Antibody Fv variants against a Micrococcaceae cupin domain protein

The target was the (S)-ureidoglycine aminohydrolase cupin domain-containing protein from Micrococcaceae.

Target sequence (residues cited without a prefix): MNTSTAPDPAPVRHRQRRTINTARIVLEHDPVPPGHVPGEPSSAAKRLGEIFGVEIGLWEMSQGAMSDVEAEELFVVLSGSATVQVHATNGFEAAELRLMPGTVCHLSEGMHTTWTLHEPLRKMYLVSAD

Starting Fv (heavy chain H: and light chain L:, each numbered sequentially): VH: EVQLVQSGAEVKKPGSSVKVSCKASGYTLSSRIISWVRQAPGQGLEWMGEIFPKFRLKYYAQKFQGRVTITADESTSTAYMELSSLRSEDTAVYYCARSAGLSGAMLYWGQGTLVTVSS VL: NFMLTQPHSVSESPGKTVTISCTRSSGSIGDNSVQWYQQRPGSAPTTVIYRDSNRPSGVPDRFSGSIDSSSNSASLTISGLKTEDEADYYCQSVDDDTWVVVFGGGTKLTVL

All structures and binding outcomes here came from computation, and none was measured.

Mutant 1. The replacements were H:arginine 56 to alanine and H:tyrosine 59 to aspartate, which seemed to leave predicted affinity far below that of the starting baseline. H:Arg56 had rested against Pro33, and H:Tyr59 had grazed Arg47. The mutant could not be placed reliably on the target, so no new contacts were available to explain the loss or divide it between the replacements. Neither was kept.

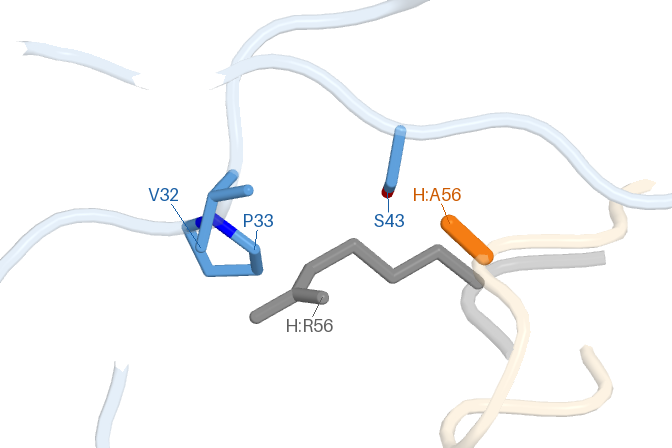
H:arginine 56 to alanine beside target Val32, Pro33 and Ser43, with the old side chain gray, the new one orange and target residues blue. The close-ups each come from a single predicted structure, whose polar contacts are dashed; only those that persist from model to model count as bonds in the text.

Mutant 2. For H:arginine 32 to lysine with L:serine 28 to asparagine, predicted binding was higher. H:Lys32 lay against Asp130, as the arginine had, and added a hydrogen bond to its backbone. L:Asn28 brushed Val12, whereas the serine had no lasting contact. The salt bridge from L:Arg51 to target Glu50 was lost. The new hydrogen bond was a plausible source of the gain, although neither replacement was tested alone. Both entered the baseline.

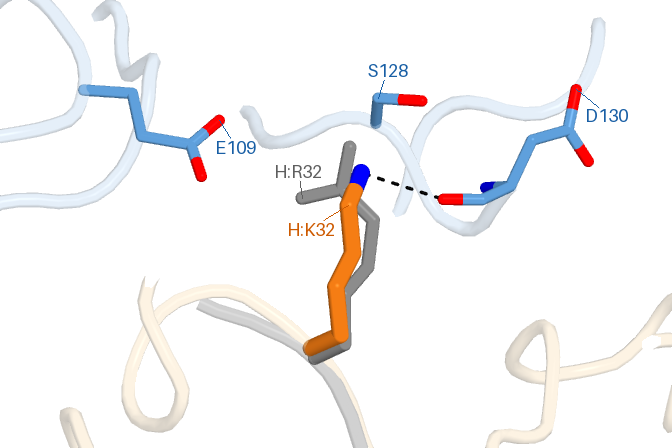
H:arginine 32 to lysine with target Glu109, Ser128 and Asp130.

Mutant 3. The variant carrying L:asparagine 28 to serine and L:tryptophan 99 to tyrosine was predicted to bind about as tightly as the baseline. L:Trp99 had covered Arg47 and Gly49, while the smaller tyrosine ring retained only Arg47. Position L:28 exchanged a faint contact with Val12 for one with Pro11, and H:Arg56 gained contact with Val32. Either aromatic ring appeared adequate beside Arg47, though the replacements could have offset each other. The baseline was unchanged.

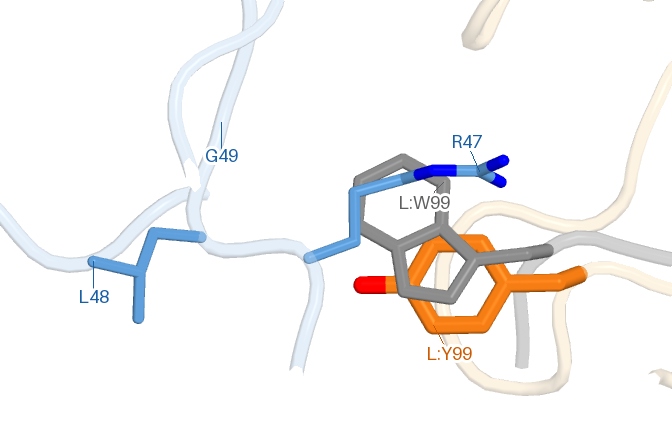
L:tryptophan 99 to tyrosine with target Arg47, Leu48 and Gly49.

Mutant 4. Changing H:leucine 102 to valine seemed to leave computed affinity much higher. The leucine had contacted target Gly49 and Glu50, with a backbone hydrogen bond to the latter. Valine gave up that bond but nestled against target Arg47, Gly49, Glu50 and Glu55. L:Arg51 recovered its salt bridge to target Glu50, and L:Asp96 formed one with Arg15. Meanwhile, H:Phe52 left Glu55, and H:Ser103 lost its backbone hydrogen bond to target Glu50. The shorter side chain probably fitted these strands better, letting neighboring loops settle against the target. This mutant became the baseline.

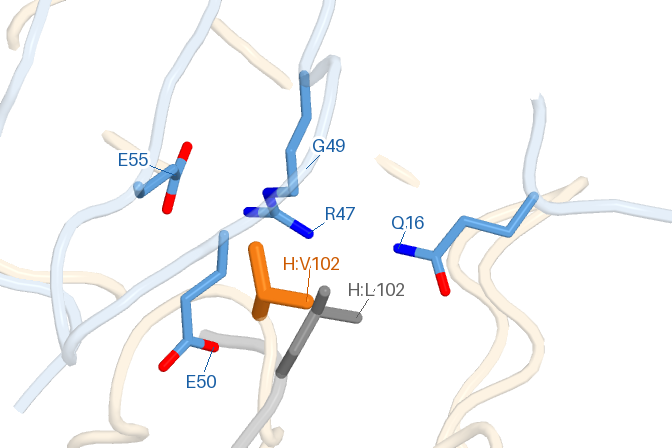
H:leucine 102 to valine with target Arg47, Gly49, Glu50 and Glu55.

Mutant 5. For H:tyrosine 59 to valine, modelled binding was lower. In the baseline, the tyrosine lay along Arg47 and hydrogen-bonded to its backbone. Valine, which is short and lacks a hydroxyl, made no persistent target contact. The contacts of H:Lys54 with Ala71 and H:Phe55 with Glu73 also disappeared, as did the salt bridge from L:Asp96 to Arg15. Tyrosine's reach and polar tip likely suited this position, and it was retained.

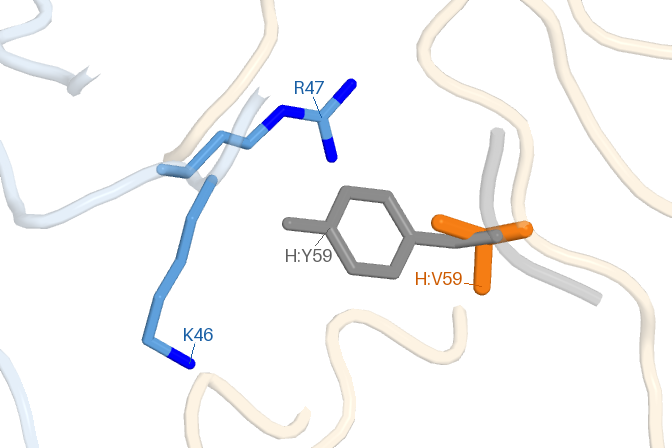
H:tyrosine 59 to valine with target Lys46 and Arg47.

Mutant 6. With H:phenylalanine 55 to tyrosine, the complex was predicted to hold about as tightly as the baseline. Phenylalanine had sat among Trp59, Glu73, Tyr125 and Val127. Tyrosine kept Trp59 and Tyr125, left Val127, reached Ala45 and Lys123, and hydrogen-bonded to Glu73 and Lys123. Elsewhere, L:Asp31 met His14 and H:Lys54 left Ala71. The new hydrogen bonds may only have repaid the cost of taking polar groups out of water. The replacement was not carried forward.

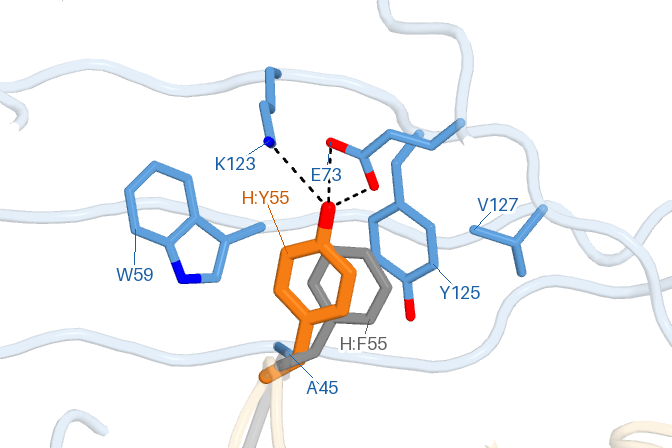
H:phenylalanine 55 to tyrosine with target Trp59, Glu73, Lys123, Tyr125 and Val127.

Mutant 7. The replacement H:lysine 54 to phenylalanine appeared to leave predicted affinity lower. Despite lying near the like-charged Lys123, the lysine had formed salt bridges with Asp68, Glu70 and Glu73. Phenylalanine touched Glu70, Ala71 and Glu73 but could not pair with their charges. H:Thr28 also lost packing against Glu109, H:Ser31 left Ala71, and H:Ser30 lost its hydrogen bond to the Val69 backbone. This acidic patch seemed to favor a cation over a bulky nonpolar ring, and the lysine stayed.

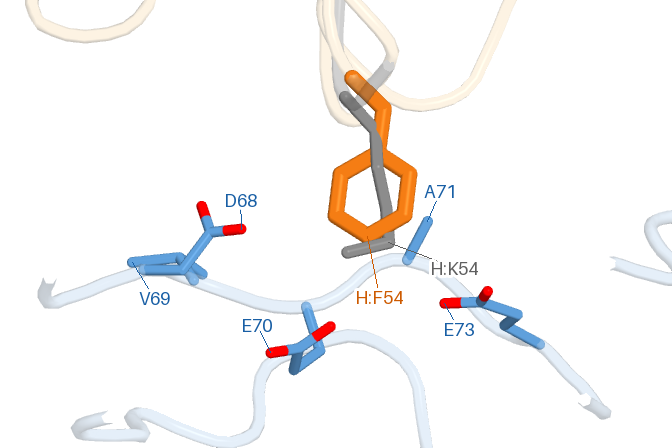
H:lysine 54 to phenylalanine with target Asp68, Glu70, Ala71 and Glu73.

Mutant 8. For H:tyrosine 59 to tryptophan with L:aspartate 95 to glycine, computed binding was far lower. H:Tyr59 had held Arg47 through packing and a hydrogen bond, while L:Asp95 had no stable target contact. No dependable bound arrangement emerged for the mutant. Tryptophan might have crowded the site, or glycine might have loosened CDR-L3, but these possibilities could not be separated. Both replacements were dropped.

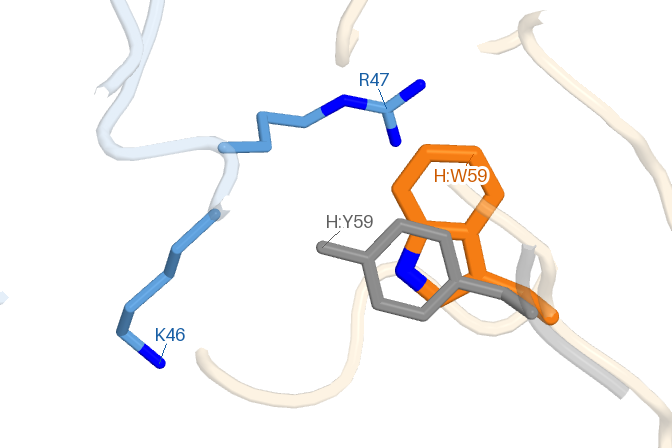
H:tyrosine 59 to tryptophan with target Lys46 and Arg47.

Mutant 9. The variant combining H:leucine 57 to tryptophan and H:glycine 101 to phenylalanine was predicted to bind much less tightly than the baseline. H:Leu57 had lain along Ala45, Lys46 and Arg47, and H:Gly101 had just reached Glu55 and Ala129. The mutant's placement was too uncertain to assign contacts. Either large ring could have obstructed the fit, and losing glycine could also have restricted the CDR-H3 backbone. The baseline stood.

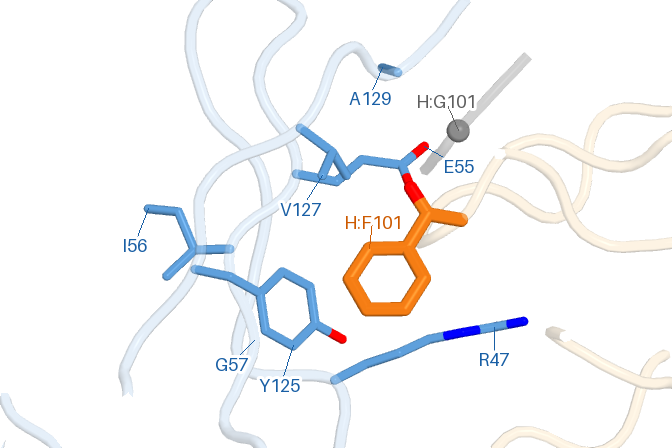
H:glycine 101 to phenylalanine with target Arg47, Glu55, Val127 and Ala129.

Mutant 10. Changing H:alanine 100 to methionine seemed to leave modelled affinity about where it was. Alanine had only skimmed Ala129 and Asp130, and methionine met them more fully. H:Phe52 regained Glu55, and the H:Val102 backbone hydrogen-bonded to target Glu50. However, the hydrogen bonds from H:Ser30 to Val69 and H:Ser31 to Glu109 were lost, along with the contact of H:Glu74 with Val69. Gains on one side apparently balanced losses on the other, and alanine was kept.

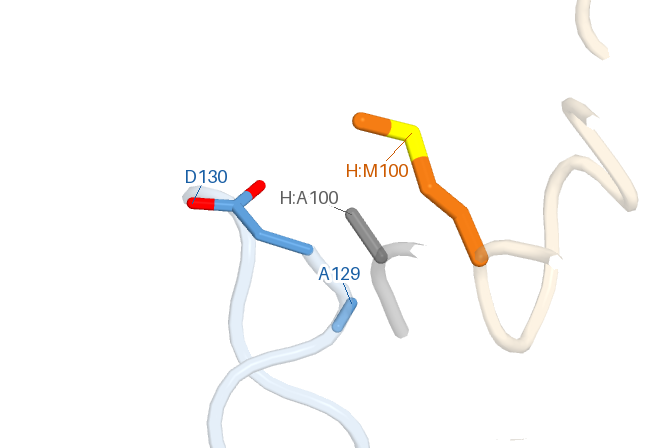
H:alanine 100 to methionine with target Ala129 and Asp130.

Mutant 11. For H:valine 102 to isoleucine with L:asparagine 28 to serine, predicted binding was lower. Isoleucine kept target Gly49 and Glu50 but lost valine's contacts with Arg47 and Glu55. L:Ser28 lacked the asparagine's glancing contact with Arg13. H:Lys54 lost Ala71 and its salt bridge to Glu73, and L:Trp99 left Gly49. The resemblance to the earlier leucine suggested that H:102 preferred a smaller side chain, although the light-chain replacement may have contributed. Neither was adopted.

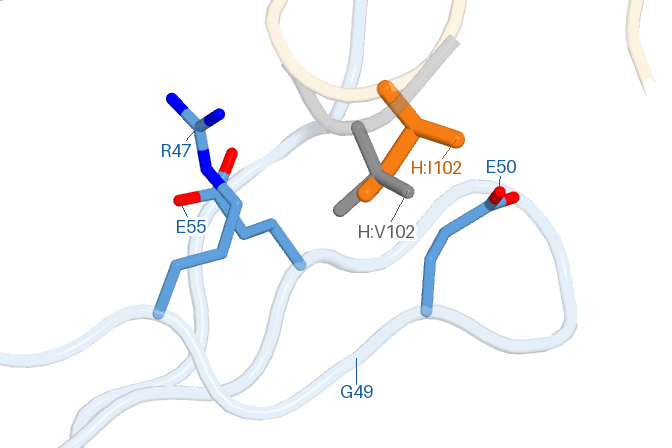
H:valine 102 to isoleucine with target Arg47, Gly49, Glu50 and Glu55.

Mutant 12. With H:tyrosine 27 to isoleucine, the complex was computed to hold far less tightly than the baseline. The tyrosine had only a marginal contact with Glu109, and isoleucine had no consistent one, so direct contacts explained little. Nearby, H:Thr28 lost packing against Glu109, H:Ser31 lost its hydrogen bond to Glu109, and H:Ser30 lost its bond to the Val69 backbone. New hydrogen bonds from H:Arg56 to Ser43, H:Arg98 to Asp130 and H:Ser103 to target Glu50 did not compensate. The aromatic ring probably supported the shape of CDR-H1, and it remained in the baseline.

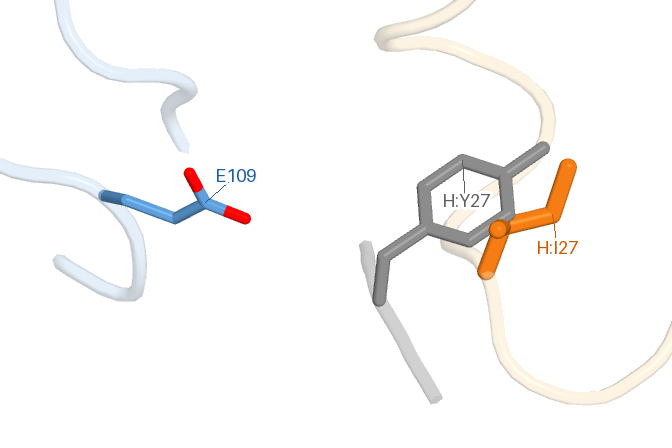
H:tyrosine 27 to isoleucine with target Glu109.

Mutant 13. The replacement H:serine 30 to asparagine appeared to leave predicted affinity higher. Asparagine preserved the serine's hydrogen bond to the Val69 backbone and added one to Asp68, presumably because its amide reached farther into the acidic patch. H:Lys54 settled against Asp68 while giving up Ala71 and its salt bridge to Glu73, which suggested that those contacts were dispensable. This mutant became the baseline.

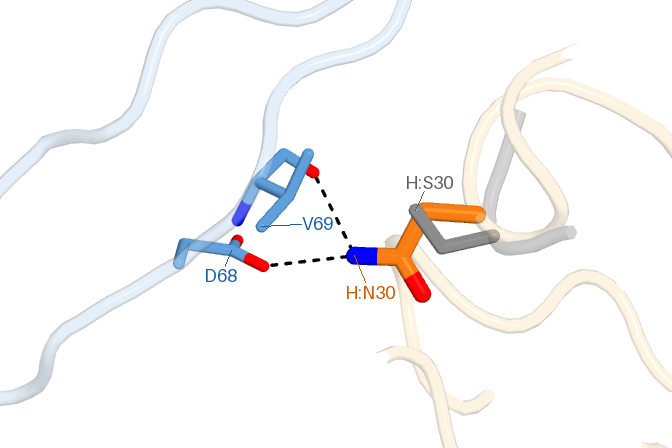
H:serine 30 to asparagine with target Asp68 and Val69.

Mutant 14. For H:glutamate 50 to isoleucine with H:arginine 56 to methionine, modelled binding was lower. H:Glu50 had formed a salt bridge with Arg47, whereas isoleucine found no regular partner. Position H:56 moved from Val32 to Pro33. The Fv shifted on the target: H:Leu57 left Arg47, H:Val102 left Gly49, and L:Trp99 lost its hydrogen bond to the Arg47 backbone. Removing the charge partner of Arg47 was a likely cause, though it was not isolated. The baseline was retained.

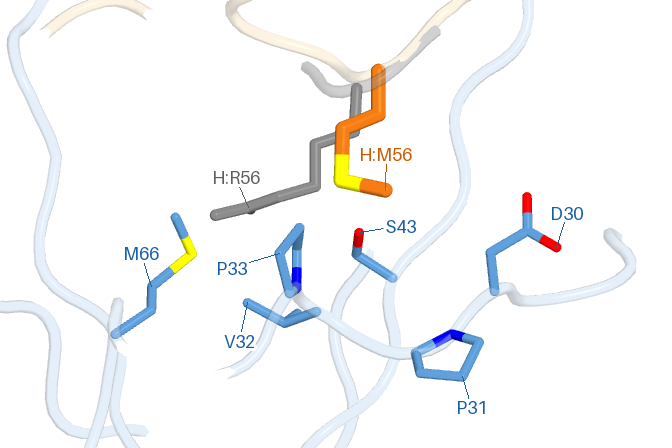
H:arginine 56 to methionine with target Val32, Pro33 and Ser43.

Mutant 13 was the best design overall, with a confidently modelled interface and predicted binding far above the start. It carried H:serine 30 to asparagine, H:arginine 32 to lysine, H:leucine 102 to valine and L:serine 28 to asparagine.

Final Fv: VH: EVQLVQSGAEVKKPGSSVKVSCKASGYTLNSKIISWVRQAPGQGLEWMGEIFPKFRLKYYAQKFQGRVTITADESTSTAYMELSSLRSEDTAVYYCARSAGVSGAMLYWGQGTLVTVSS VL: NFMLTQPHSVSESPGKTVTISCTRSSGNIGDNSVQWYQQRPGSAPTTVIYRDSNRPSGVPDRFSGSIDSSSNSASLTISGLKTEDEADYYCQSVDDDTWVVVFGGGTKLTVL

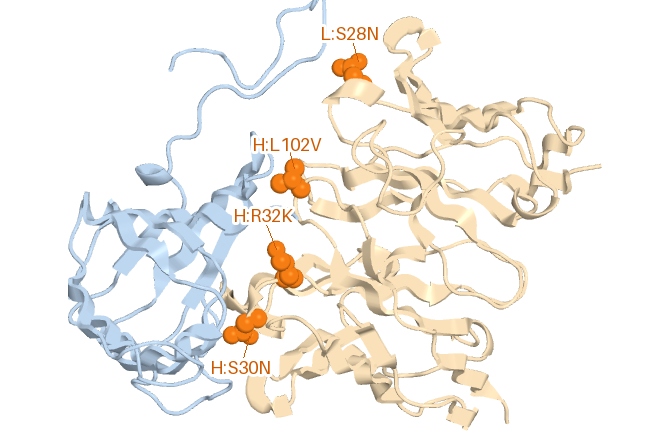
The whole final complex, with the target pale blue, the binder pale orange and side chains that differ from the start as orange spheres.

The predictions favored a binder that surrounded target Arg47 and its strand: an acid at H:50, leucine at H:57, tyrosine at H:59, an aromatic ring at L:99 and a compact valine at H:102, with L:Arg51 pairing with target Glu50. At the acidic patch around Asp68 and Glu70, they favored a positive charge at H:54 and an amide at H:30. H:Thr28 and H:Ser31 supplied hydrogen bonds to Glu109, probably supported by H:Tyr27. Either phenylalanine or tyrosine at H:55 suited target Trp59 and Tyr125, while a longer side chain at H:100 brought no net gain.

The clearest things to avoid were isoleucine in place of the H:27 ring, a nonpolar ring at H:54 and a short side chain at H:59. Paired replacements also argued, less certainly, against removing the H:50 charge, replacing H:Arg56 or L:Asp95, and adding bulk at H:57, H:59, H:101 or H:102.